# Designing a minibinder against 4-phosphopantoate–beta-alanine ligase

A tyrosine stood out on one helix of the target, 4-phosphopantoate–beta-alanine ligase from Methanobacteriales, offering both an aromatic face and a hydroxyl. Around it lay hydrophobic side chains, arginines and a lysine-rich tail. The binder was a helical protein of 92 residues. All structures and changes in binding described here were computed, and none was measured.

Target sequence: MIPESHPRYESLLLREKIVKAFKKGILADSGMIAHGRGEAFDYLLGEKTSNPAKSAIKAGAAAILLSKNPVFSVNGNTAALVAEEMVELCRISGGKLEINLFHRTPQRVNAIEHVLKHAGAEKVLGLDDEKLKYLEGIESPRATASASGIYDADVILVPLEDGDRAEILHKTGKIVITIDLNPLSRTSQMSSISIVDNIVRVLPLLIQEINQLKREKKENLQQILDNFDNQKNLKESLHVFKLKK

Starting binder: SNSEKFFKEFVDLIDEQIKKLEKNEDDDKKMIKIIRDSAKEFEKATKKYIKDPDLYLSIRRQLKDVLEFFIYFVDDPELIEDFLEVYAEALR

The starting design met the target mainly through its first and third helices. Each candidate introduced three binder mutations into the running best, so no outcome could be assigned to one mutation alone.

## Candidate 1

The variant with phenylalanine 7 to tyrosine, isoleucine 14 to leucine and glutamate 25 to lysine was predicted to bind more avidly than the starting design.

On the first helix, Tyr7 stayed against target Val19 and Met32 but left Arg15, while Leu14 settled onto target Ala40, which isoleucine had only grazed. In the following loop, Glu25 had bonded to target Tyr43 and Lys242. Lys25 instead lay against target Leu243 and hydrogen-bonded to the backbone of Lys242 and Lys244. A lysine can donate to backbone carbonyls, which may explain its fit beside a positive tail. This candidate became the running best.

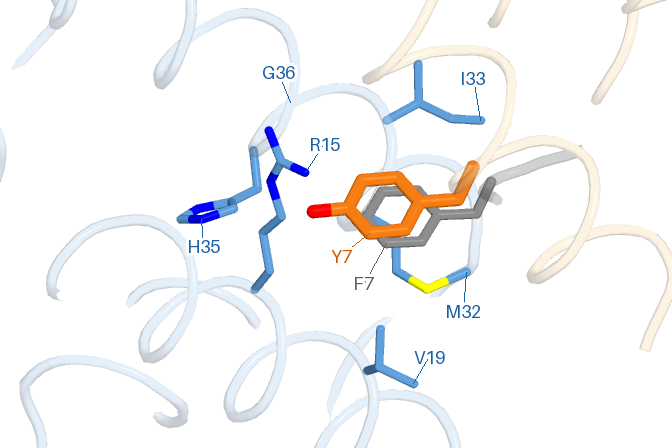
Phenylalanine 7 to tyrosine near target Arg15, Val19 and Met32, with the old side chain gray, the new one orange and target residues blue. Here and below, any dashes link polar atoms that lie close in one sampled model; the discussion ignores those that don't recur across predictions.

## Candidate 2

Predicted binding after alanine 39 to leucine, serine 58 to asparagine and phenylalanine 69 to leucine was better than that of the running best.

Binder position 39 made no lasting contact either way, and position 58 only brushed target Ser30. On the third helix, Leu69 kept the phenylalanine's partners, target Phe41, Leu184 and Phe241. Binder Leu21, Val66 and Phe70 gained packing on target Leu243, Phe41 and Leu44, respectively, so the smaller side chain may have let the surfaces settle together. All three mutations were carried forward.

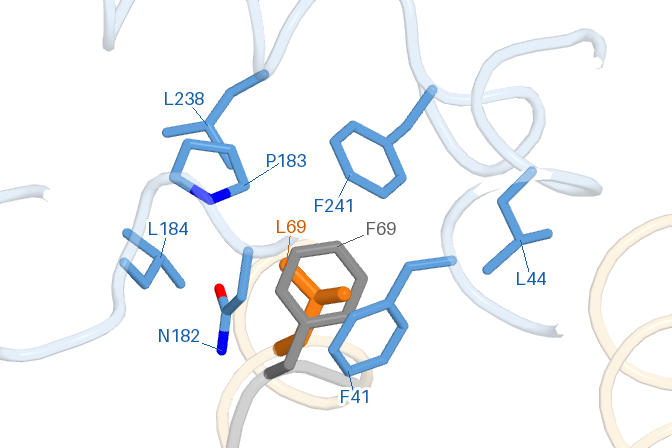
Phenylalanine 69 to leucine among target Phe41, Leu184 and Phe241.

## Candidate 3

When aspartate 12 to glutamate, glutamate 43 to leucine and leucine 57 to lysine were introduced, the computed verdict was impairment.

None of these positions held a steady target contact before or after, leaving no direct explanation. Elsewhere, binder Ile18 slipped off target Ala40 and Leu44. The mutations were discarded.

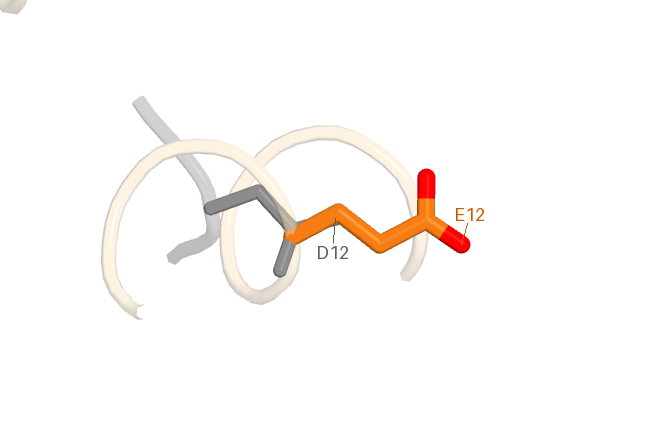
Aspartate 12 to glutamate, with no target residue near enough to draw.

## Candidate 4

With isoleucine 18 to phenylalanine, lysine 25 to histidine and phenylalanine 73 to tyrosine, modelled affinity was far lower than that of the running best.

Binder Phe18 retained the isoleucine's partners, but the grip on the tail changed. His25 kept target Leu243 and lost every backbone hydrogen bond. On the third helix, Tyr73 bonded to the backbone of target Leu238 but gave up Phe241 and a bond to Lys245. The looser tail plausibly accounted for the loss, and the candidate was dropped.

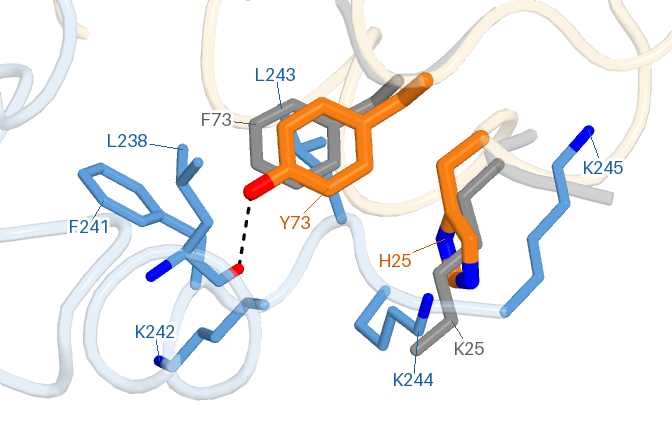
Phenylalanine 73 to tyrosine and lysine 25 to histidine beside target Leu238 and Phe241 through Lys245.

## Candidate 5

Introduced together, lysine 8 to tyrosine, glutamate 22 to methionine and tyrosine 72 to serine produced no net change in predicted binding.

Binder Tyr8 found a new contact on target Val19. Met22 replaced the hydrogen bond to target Tyr43 with packing on Tyr43 and Leu44, while Ser72 largely withdrew from target Leu184 and Leu238. Gains and losses may have cancelled, and the running best stood.

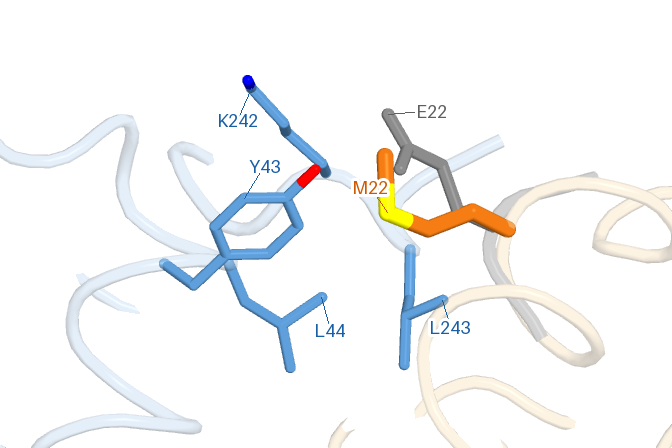
Glutamate 22 to methionine near target Tyr43, Leu44 and Lys242.

## Candidate 6

The binder received glutamate 4 to arginine, phenylalanine 70 to asparagine and valine 74 to alanine. The predicted outcome was a steep decline.

Binder Glu4 had formed a salt bridge with target Lys23, whereas Arg4 set like charges together. The small, polar Asn70 abandoned target Leu44 and Leu243. Either change could have been costly, more plausibly than losing binder Val74's faint touch on target Lys245. None was kept.

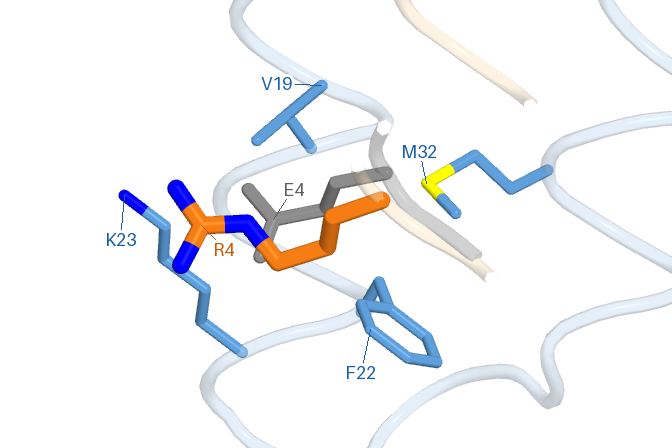
Glutamate 4 to arginine near target Phe22 and Lys23.

## Candidate 7

The variant with glutamate 4 to lysine, leucine 69 to phenylalanine and phenylalanine 70 to leucine was expected to bind less avidly than the running best.

Again a positive binder residue faced target Lys23 in place of the salt bridge. Binder Phe69 kept the leucine's partners and added target Pro183, but Leu70 scarcely reached target Leu44 and Leu243. The running best was retained.

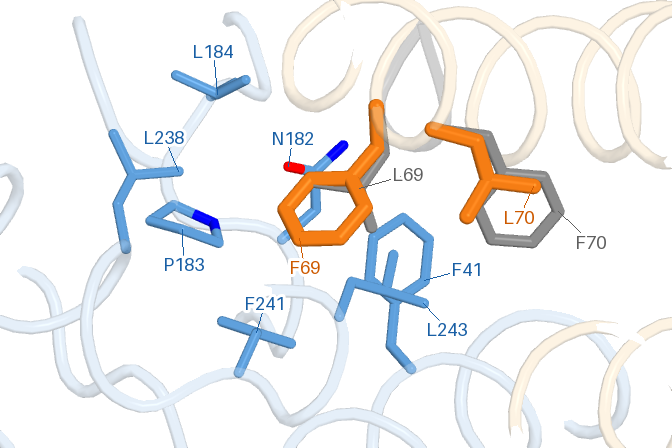
Leucine 69 to phenylalanine and phenylalanine 70 to leucine near target Phe41, Leu184, Phe241 and Leu243.

## Candidate 8

Computed binding after valine 11 to phenylalanine, glutamate 22 to arginine and leucine 55 to phenylalanine was much worse than that of the running best.

Binder Arg22 came close to target Arg8, a likely source of repulsion. Phe11 still lay on target Arg15, and Phe55 traded target Ser30 for Ile33. Binder Ser3 also lost its hydrogen bond to target Asp29, perhaps displaced by the added bulk. These mutations were set aside.

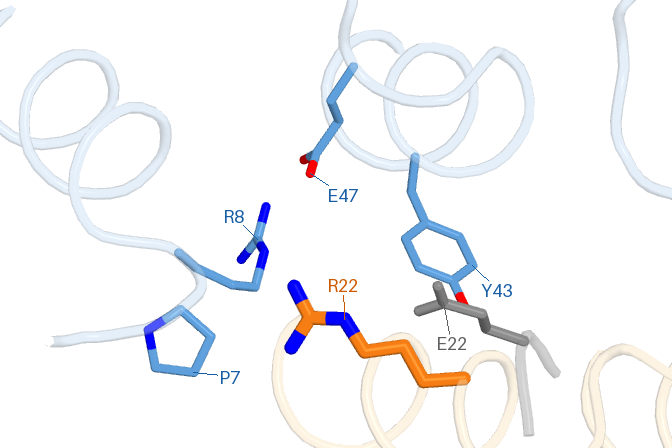
Glutamate 22 to arginine near target Arg8 and Tyr43, with the old binder laid onto the new pose.

## Candidate 9

When isoleucine 18 to threonine, aspartate 26 to leucine and valine 66 to leucine were introduced, the predicted verdict was no appreciable change.

Binder Thr18, branched like isoleucine, still met target Ala40, Tyr43 and Leu44, and Leu66 still met target Arg37 and Phe41. In the loop, Leu26 gained packing on target Lys245 while binder Lys25 lost its bond to that residue. The running best stayed.

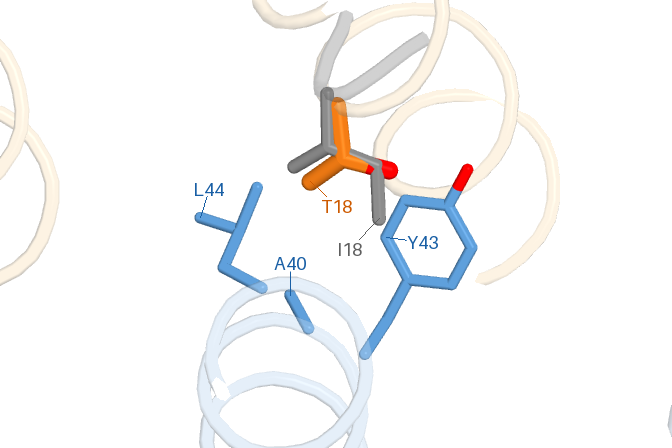
Isoleucine 18 to threonine against target Ala40, Tyr43 and Leu44.

## Candidate 10

With tyrosine 7 to phenylalanine, leucine 69 to phenylalanine and phenylalanine 70 to leucine, modelled affinity was about the same as that of the running best.

Binder Phe7 extended its contacts to target Arg15, Ile33 and Gly36. Phe69 traded target Leu184 for Asn182, and Leu70 again made little contact. Candidate 7 had shared those two mutations, which pointed to Lys4 as its liability, although Phe7 might have compensated here. Nothing was carried forward.

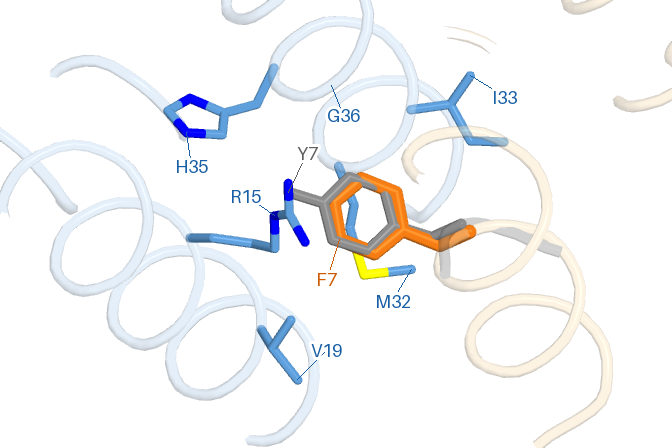
Tyrosine 7 to phenylalanine near target Arg15, Val19, Met32, Ile33 and Gly36.

## Candidate 11

Introduced into the running best, aspartate 15 to phenylalanine, isoleucine 18 to valine and tyrosine 72 to isoleucine produced no net change in computed binding.

Binder Asp15 had bridged target Arg8 and Arg15, but sat near the like-charged Glu39. Phe15 exchanged this mixed arrangement for packing on target Arg8, Glu39, Ala40 and Tyr43, apparently a fair trade. Val18 lost target Ala40, and Ile72 lost target Leu238. The running best was unchanged.

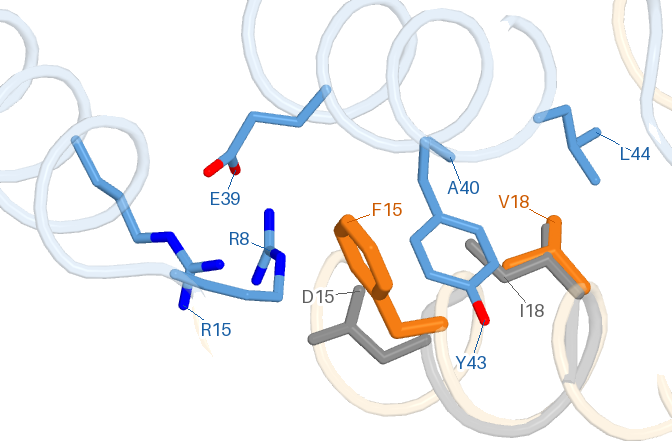
Aspartate 15 to phenylalanine and isoleucine 18 to valine near target Arg8, Arg15, Glu39 and Tyr43.

## Candidate 12

The binder received tyrosine 7 to asparagine, lysine 25 to phenylalanine and aspartate 75 to glutamate. The predicted outcome was a decline.

All three positions lost their hold, including the salt bridge from binder Asp75, just past the third helix, to target Lys245. The binder also adopted a different pose, so the lost contacts could have been either cause or consequence. The candidate was dropped.

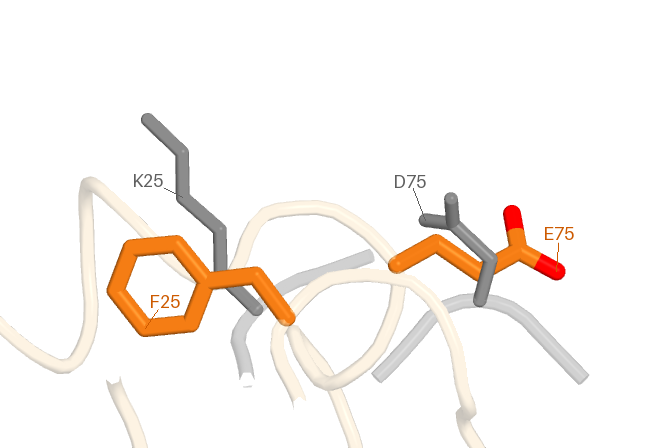
Lysine 25 to phenylalanine and aspartate 75 to glutamate, with the old binder laid onto the new pose and no target residue near enough to draw.

## Candidate 13

The variant with tyrosine 7 to phenylalanine, glutamate 22 to alanine and aspartate 75 to serine was predicted to bind less avidly than the running best.

Binder Phe7 again packed broadly, but Ala22 could not hydrogen-bond to target Tyr43, and Ser75 lost target Lys245. Since Phe7 had been tolerated in candidate 10, the two lost acids were the likelier cause. The mutations were not kept.

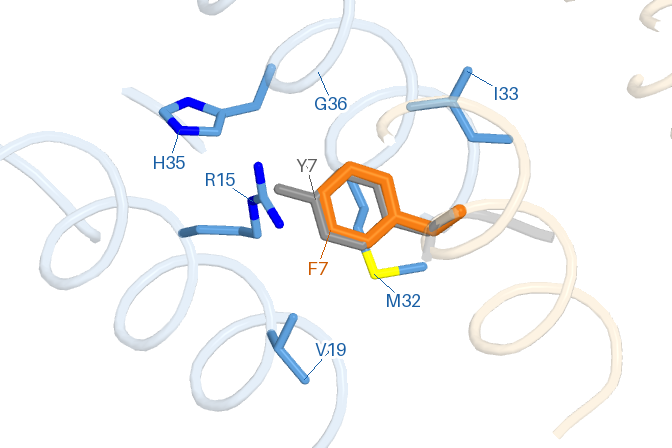
Tyrosine 7 to phenylalanine beside target Arg15, Val19, Met32 and Ile33.

## Candidate 14

Expected binding after leucine 14 to isoleucine, aspartate 28 to glutamate and tyrosine 72 to glutamate was on par with that of the running best.

Binder Ile14 only skimmed target Ala40, and Glu28, on the second helix, lost the aspartate's salt bridge to target Lys245. Glu72 left target Leu184 but gained a salt bridge to Lys244, possibly restoring the balance. The running best stood.

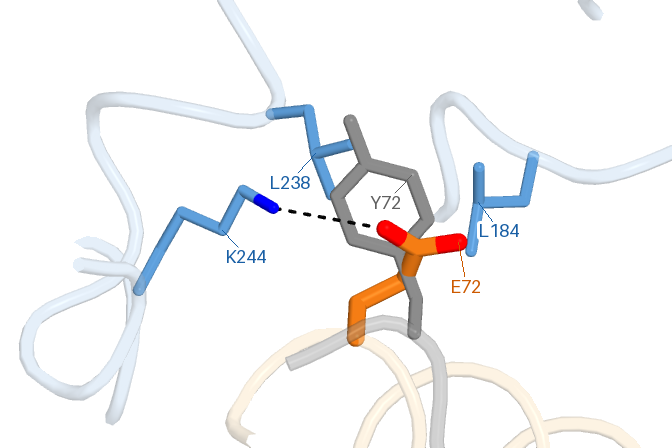
Tyrosine 72 to glutamate near target Leu184, Leu238 and Lys244.

## Candidate 15

When phenylalanine 6 to leucine, asparagine 58 to aspartate and leucine 69 to tyrosine were introduced, the computed verdict was severe impairment.

Binder Leu6 kept target Ile33, and Asp58 gained hydrogen bonds to target Ser30 and His103. Tyr69 traded target Leu184 for Leu44. Phenylalanine had been tolerated at this position, so a hydroxyl in hydrophobic surroundings was one suspect, though the contacts did not settle the matter. The candidate was discarded.

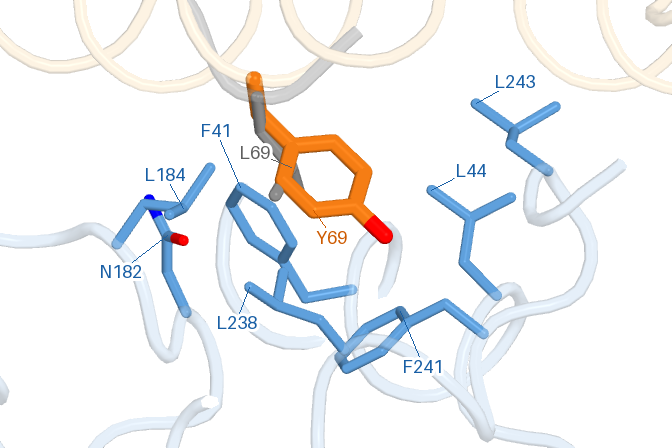
Leucine 69 to tyrosine among target Phe41, Leu44, Leu184 and Phe241.

## Candidate 16

With serine 1 to leucine, valine 11 to threonine and glutamate 22 to tryptophan, modelled affinity was far lower than that of the running best.

Binder Leu1 gained packing on target Phe22, and Thr11 a hydrogen bond to target Arg15. Trp22 lay against target Tyr43 and Leu243 without the glutamate's hydrogen bond, and binder Lys25 lost its bond to the backbone of target Lys242. The bulky ring may have disturbed the tail in a way that flexible methionine had not. These mutations were dropped.

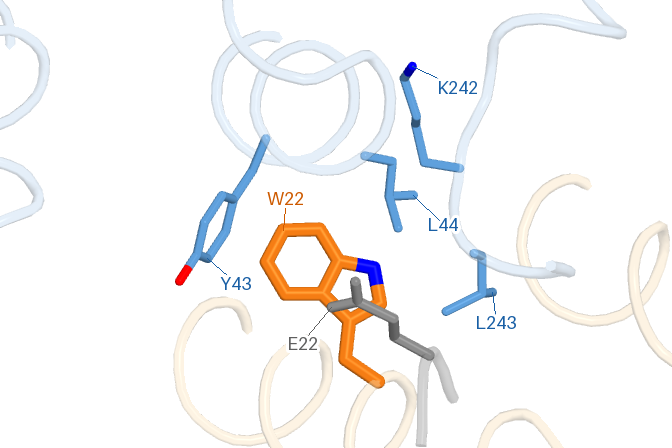
Glutamate 22 to tryptophan near target Tyr43, Lys242 and Leu243.

## What the target favored

Candidate 2 was the overall best. It carried the mutations of the first two candidates and was predicted, with a confidently modelled interface, to bind far better than the starting design.

Final binder: SNSEKFYKEFVDLLDEQIKKLEKNKDDDKKMIKIIRDSLKEFEKATKKYIKDPDLYLNIRRQLKDVLELFIYFVDDPELIEDFLEVYAEALR

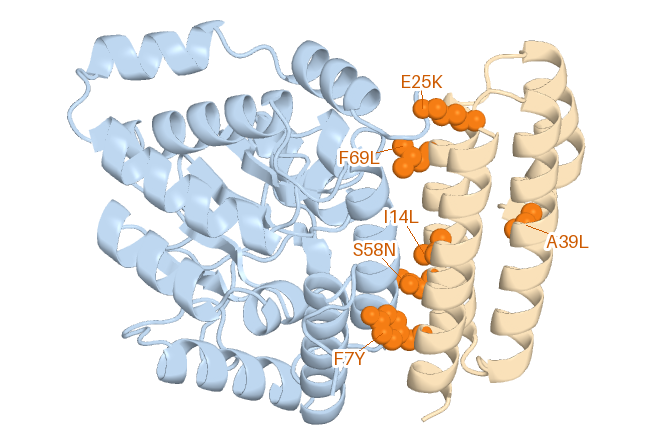
The final complex, with the target pale blue, the binder pale orange and side chains that differ from the start as orange spheres.

The predictions favored a continuous hydrophobic face. Binder Phe6, Phe10 and Ile59 covered target Ile33, an aromatic ring at binder position 7 met target Val19 and Met32, and a modest branched residue at 18 met target Tyr43 and Leu44. Binder Leu69, Phe70 and Phe73 covered the patch around target Phe41, Phe241 and Leu243.

Around that face, the predictions favored binder Glu4 opposite target Lys23, Glu22 or a flexible methionine beside target Tyr43, Lys25 along the tail's backbone, and Asp75 beside target Lys245. Binder position 72 tolerated varied chemistry, and position 15 accepted an acid or a ring.

The features to avoid, each inferred from combined mutations, were positive charge at binder positions 4 and 22, tryptophan or alanine at 22, rings at 25, asparagine at 70, and tyrosine at 69 or 73.